Nanobody variants against an actinomycete UTRA domain protein

The target is a UTRA domain-containing protein from Actinomycetes, possibly a single domain of it: MTTDAPTGLLHLLSVGKEKELILRVHGTMPAAERLVSWMEQGAVVSLQVSHEGEPGTFTYVVNFRHVVAARFAPYARTRISSF

The starting nanobody, numbered sequentially rather than by an antibody scheme, is: QVQLVESGGGPVEAGGSLRLSCAASGRTSSRNLMAWFRQAPGKEREFLSVLDWSSGAASIADSVKGRFTMSRDPAKITVYLQMNGLKPEDTAVYYCAAATGLPYTELNANNPNLDWGQGTQVTVSS

All structures and effects on binding described here are computed predictions, not measurements.

The first variant puts G101->L + L102->R + E106->P + L107->P into CDR3 and ranks far worse than the starting design, which remains the baseline, the best design so far. In the baseline, G101 grazes target S46 and Q48, and L102 rests against Q48. E106 forms a salt bridge with target R34 and a hydrogen bond with W38, while L107 pairs backbone to backbone with target V44. The variant cannot be placed reliably on the target, so its own contacts are unknown. Proline has neither a charge nor a backbone NH, which makes both prolines suspects, though neither is tested alone.

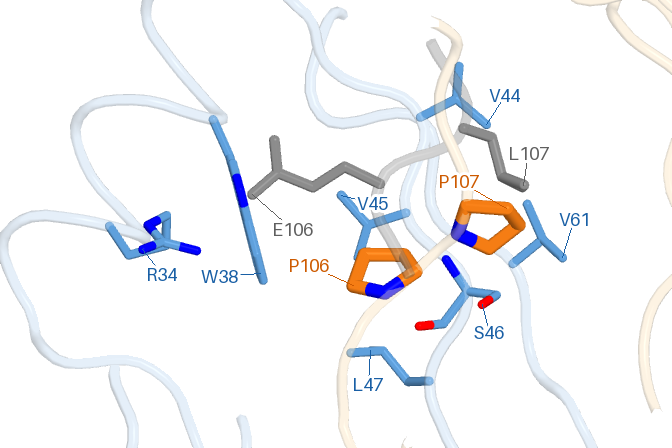
E106->P and L107->P overlaid on the baseline pose near target R34, W38 and V44, with old side chains gray, new ones orange and target residues blue. In every panel, a dashed line is a polar contact in that particular model; the description keeps to bonds found in a majority of the models.

With L33->H + S59->Y + Y104->L, the nanobody is much less likely to bind, by the model. L33 in CDR1 lightly touches target S46 and T59, and S59 in CDR2 sits against target V61. Y104 in CDR3 lies against target P30, W38 and V45 and hydrogen bonds to R34. No dependable complex emerges. Leucine lacks tyrosine's flat ring and hydroxyl, but the other substitutions could contribute too.

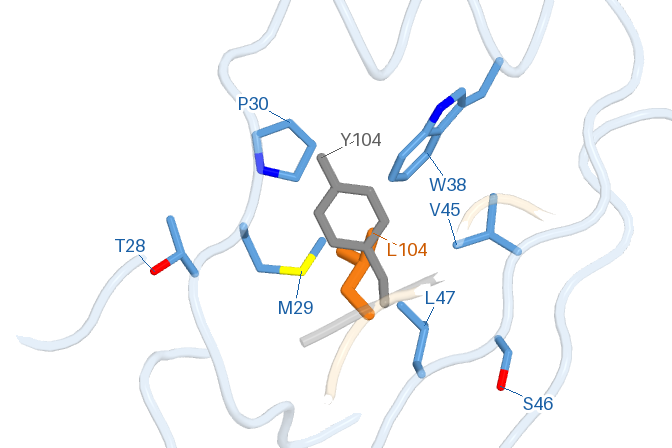
Y104->L beside target P30, W38 and V45.

S59->K + T105->K + E106->Y is predicted to be severely damaging, and leaves the binding mode unresolved. Binder T105 normally makes a backbone hydrogen bond with target S46. Adding lysines while removing the glutamate that pairs with target R34 makes this face more positive, which may suit the arginine poorly.

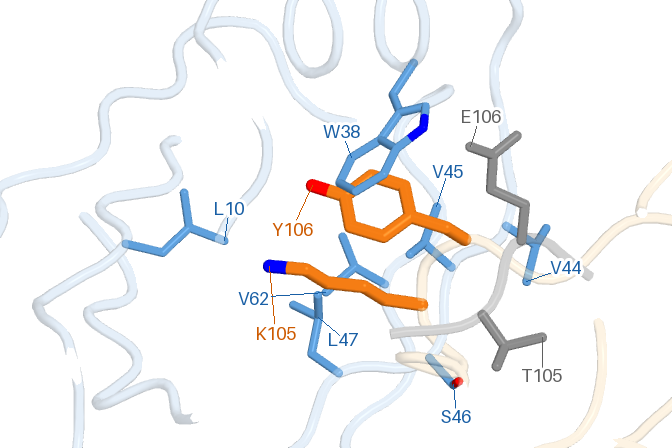
E106->Y and T105->K overlaid on the baseline pose near target W38 and S46.

Y104->V, on its own, ranks far worse. With no convincing placement for the variant, the explanation rests on the old contacts: a short, branched valine probably cannot cover the surface that the tyrosine ring spans across target P30, W38 and V45.

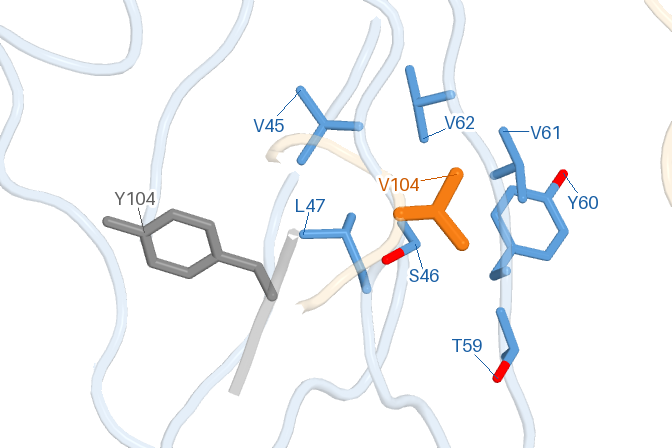
Y104->V overlaid on the baseline pose, with target V45, S46 and L47.

D52->Y + G101->S + Y104->G is expected to give a much weaker binder, and its position on the target is uncertain. D52 in CDR2 hydrogen bonds to target T59, and a bulky tyrosine may not reproduce that close polar contact. Glycine at 104 also removes the ring altogether, so the loss has more than one plausible cause.

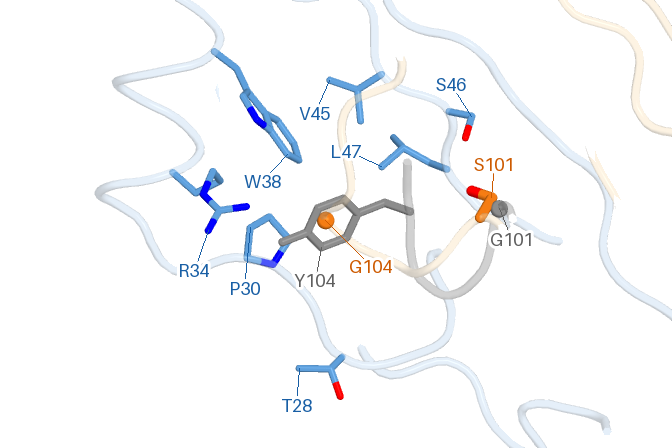
Y104->G and G101->S overlaid on the baseline pose near target P30, W38 and S46.

S54->R, in CDR2, is predicted to stabilize the complex and becomes the baseline. The serine has no lasting contact with the target, whereas the arginine hydrogen bonds to target Q48. Its length and its hydrogen-bond donors seem to let it reach a partner that serine cannot. As the only substitution, it can be credited with the gain.

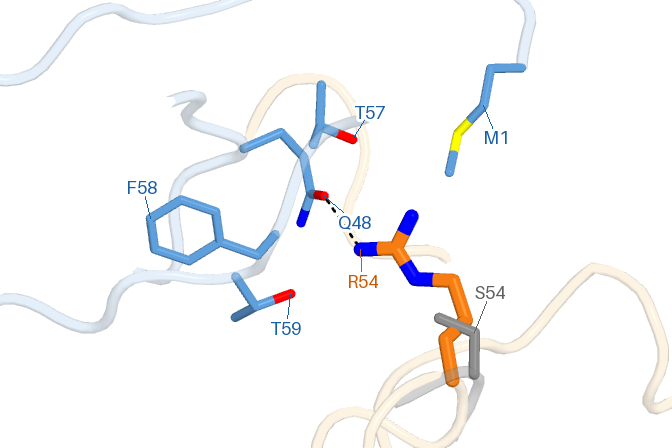
S54->R near target Q48 and T57.

Y104->W is predicted to destabilize the complex sharply. The tyrosine still lies against target P30, W38 and V45 in this baseline, but the tryptophan variant finds no reliable arrangement. An aromatic ring is therefore no guarantee, and the larger indole may be hard to accommodate with the rest of the loop as it stands.

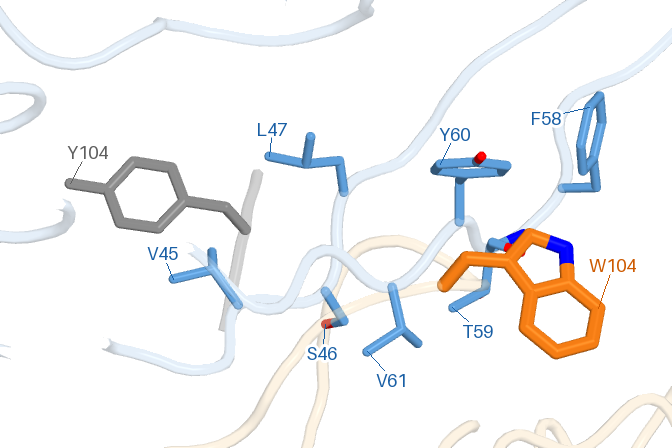
Y104->W overlaid on the baseline pose, with target V45, S46 and L47.

Combining D52->S + S55->T + G101->P + N110->D ranks far worse and yields no trustworthy complex. Binder S55 and N110 have no regular target contacts, but D52 hydrogen bonds to target T59, including its backbone, and G101 brushes Q48. Losing the carboxylate or stiffening CDR3 with proline could each be responsible.

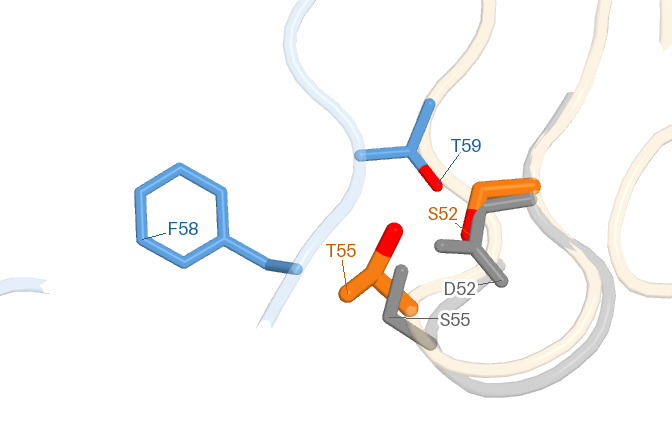
D52->S and S55->T near target F58 and T59.

N32->L, in CDR1, makes binding far less likely, by the model. The asparagine only grazes target Q48, and the leucine variant cannot be positioned with any certainty. So marginal a contact does not explain so large a drop.

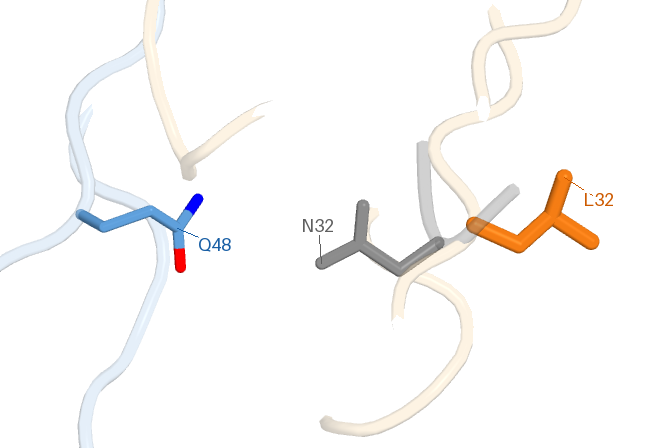
N32->L overlaid on the baseline pose near target Q48.

L107->F is predicted to be tolerated, ranking about level with the baseline, and is not carried forward. Phenylalanine keeps the backbone hydrogen bond and side-chain contact with target V44 and extends to S46, while binder T105 gains a hydrogen bond to S46 involving the backbone. The site apparently has room for a larger hydrophobic group, though filling it brings no clear benefit here.

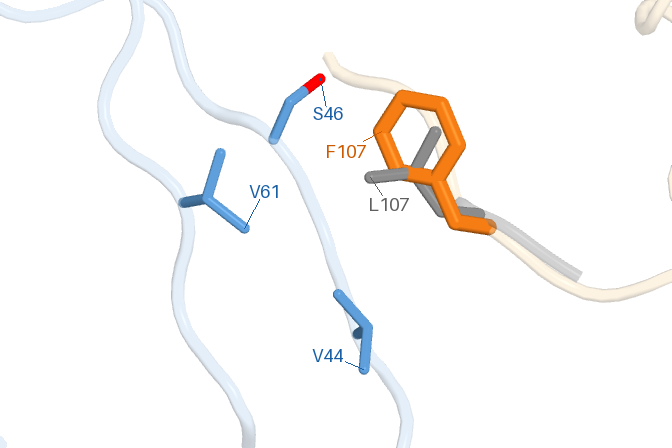
L107->F beside target V44, S46 and V61.

For S59->I + L102->Y + Y104->T + L107->Y, the expectation is a far weaker binder, with no well-defined complex. The replaced residues touch target V61 (from binder position 59), T3 and Q48 (102), P30, W38 and V45 (104), and V44 (107). Threonine is shaped much like the valine tried at 104 and may fall short in the same way, but the effects cannot be separated.

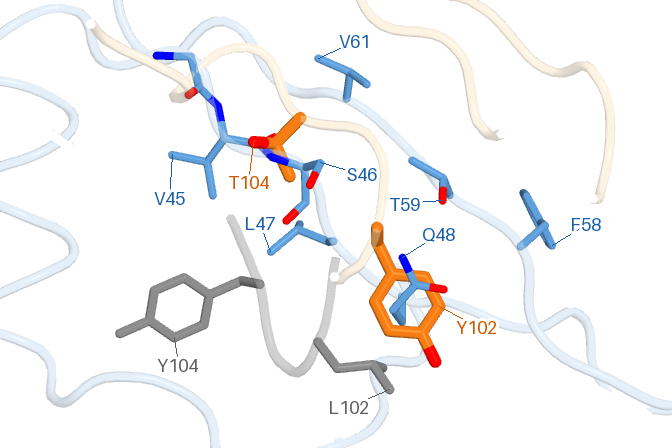
Y104->T and L102->Y overlaid on the baseline pose near target V45 and Q48.

R54->Y + P103->R + T105->A ranks far worse, again without a dependable placement. It removes the arginine that bonds to target Q48 and the proline that sits against target G27 and T28. Alanine could in principle keep the backbone bond to target S46, but it lacks the branching that favors an extended chain.

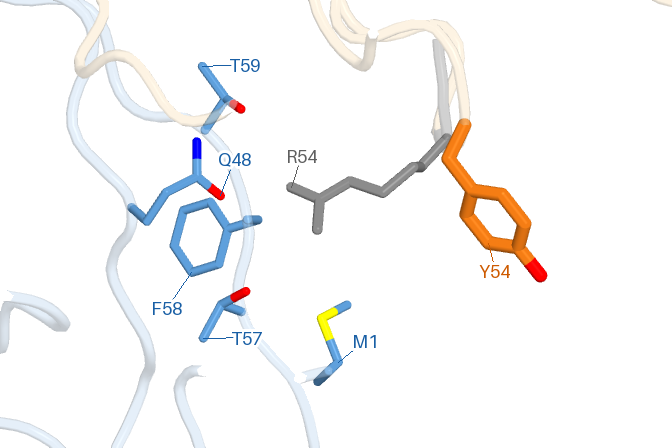
R54->Y overlaid on the baseline pose near target Q48 and T57.

D52->Y + Y104->I + L107->Y is predicted to be very damaging, and the way it meets the target is unclear. It gives up both the aspartate at target T59 and the ring at P30 and W38. It also brings a hydroxyl toward the nonpolar target V44, although the cost of that is not isolated.

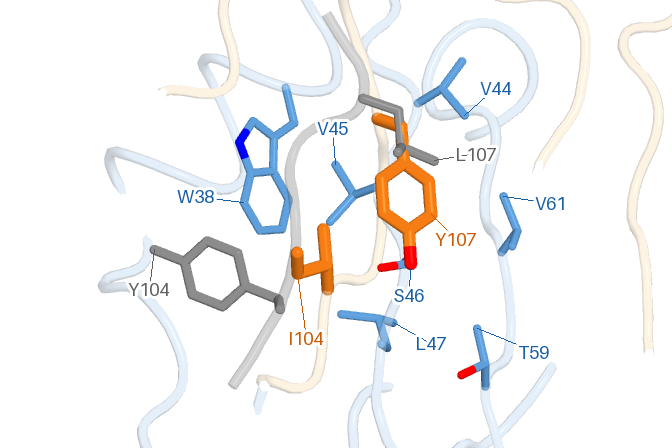
Y104->I and L107->Y overlaid on the baseline pose near target W38 and V44.

Y104->W + T105->V + L107->F is predicted to be advantageous and becomes the baseline. W104 lies against target P30 and W38, without the tyrosine's contact with V45. V105 keeps the backbone bond to target S46, and F107 keeps the one to V44 while also touching S46. Tryptophan alone ranks far worse and phenylalanine alone is neutral, so the gain belongs to the combination. Valine, which favors extended strands, may help seat the loop, but it is not tested alone.

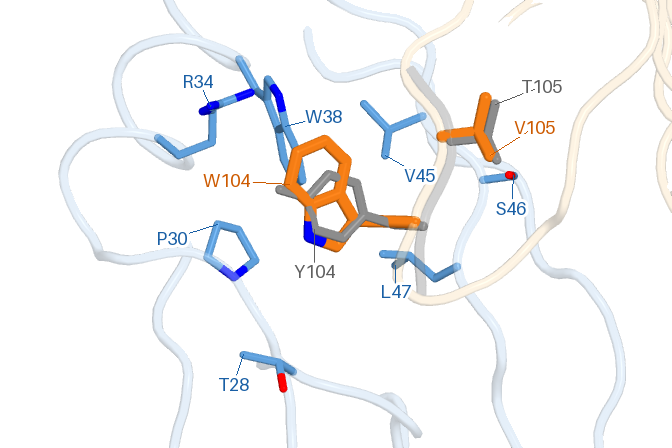
Y104->W and T105->V near target P30, W38 and S46.

D52->H + G101->Q + W104->M is much less likely to bind, by the model, which cannot place it reliably. Histidine replaces the aspartate bonded to target T59, and glutamine adds bulk near target Q48. Methionine is hydrophobic but flexible, and probably a poor stand-in for a flat ring against target P30 and W38.

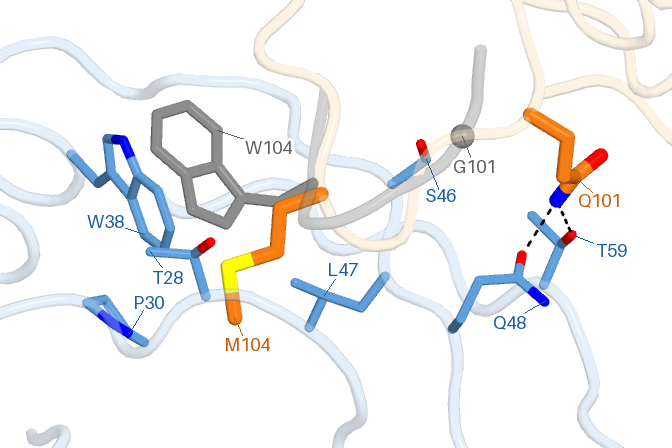
W104->M and G101->Q near target P30, W38 and Q48.

P103->V + W104->G + F107->Y ranks far worse, with no settled binding mode. It alters the binder's contacts with target G27, with P30 and W38, and with V44 and S46, respectively. Losing both the rigid proline and the ring beside it plausibly leaves CDR3 looser and with less surface to bury.

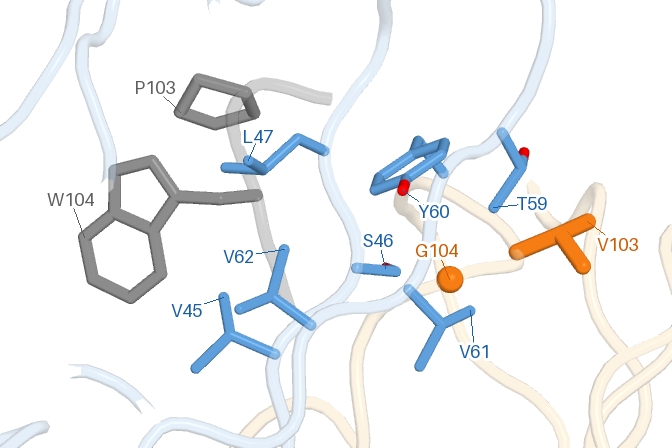
W104->G and P103->V overlaid on the baseline pose, with target V45, S46 and L47.

N32->L + T100->E + L102->G + W104->Y is expected to be a stronger binder and is carried forward. The restored Y104 lies against target M29 as well as P30 and W38. G102 gives up the leucine's contacts with target T3 and H26 and only brushes Q48, but neighboring P103 gains a backbone-to-backbone hydrogen bond with Q48. Glycine's flexibility may allow this, though no variant isolates it. Binder L33 loses its contact with target T59, and F107 its contact with S46. Neither L32 nor E100 holds a steady target contact, and the contacts do not explain why L32, predicted to be damaging alone, is accepted here.

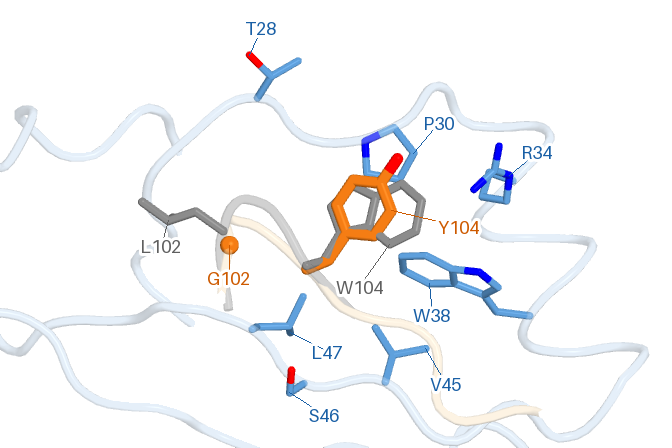
W104->Y and L102->G near target P30, W38 and S46.

This last baseline is the best design overall, ranking far better than the start, with a confidently predicted interface. It carries N32->L + S54->R + T100->E + L102->G + T105->V + L107->F.

Its sequence is: QVQLVESGGGPVEAGGSLRLSCAASGRTSSRLLMAWFRQAPGKEREFLSVLDWRSGAASIADSVKGRFTMSRDPAKITVYLQMNGLKPEDTAVYYCAAAEGGPYVEFNANNPNLDWGQGTQVTVSS

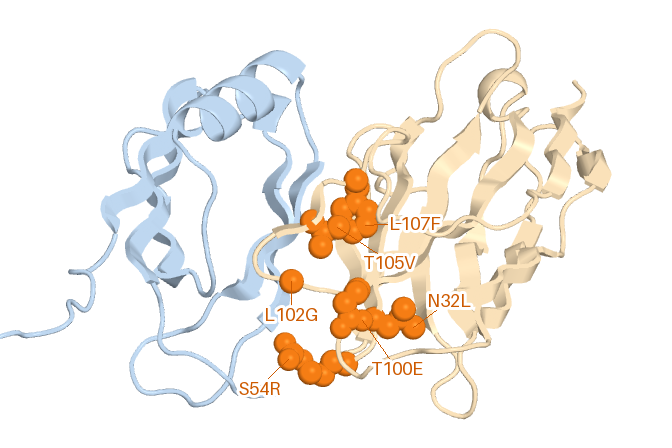
The final complex, with the target pale blue, the binder pale orange and side chains that differ from the start as orange spheres.

For this target, the predictions favor a CDR3 that runs alongside the target's strand, with binder P103, V105 and F107 making backbone hydrogen bonds to Q48, S46 and V44. Position 105 suits a small branched side chain, and 107 suits leucine or phenylalanine. Position 104 calls for an aromatic ring against target P30 and W38: tyrosine is the dependable choice, and tryptophan is favored only alongside V105 and F107. E106 supplies an acid for target R34 and W38. In CDR2, the favored residues are D52 against target T59 and the long donor R54, which reaches Q48 and the backbone of T57. Binder V50 and S59 cover target V61, and framework F47 meets V44.

The predictions argue most clearly against a non-aromatic residue at binder position 104. Every variant that replaces D52, S59, G101, P103 or E106, or puts proline or tyrosine at 107, also ranks far worse, though always with other substitutions present, so those warnings are less certain. Positions 32 and 104 show that a substitution's predicted effect can depend heavily on what accompanies it.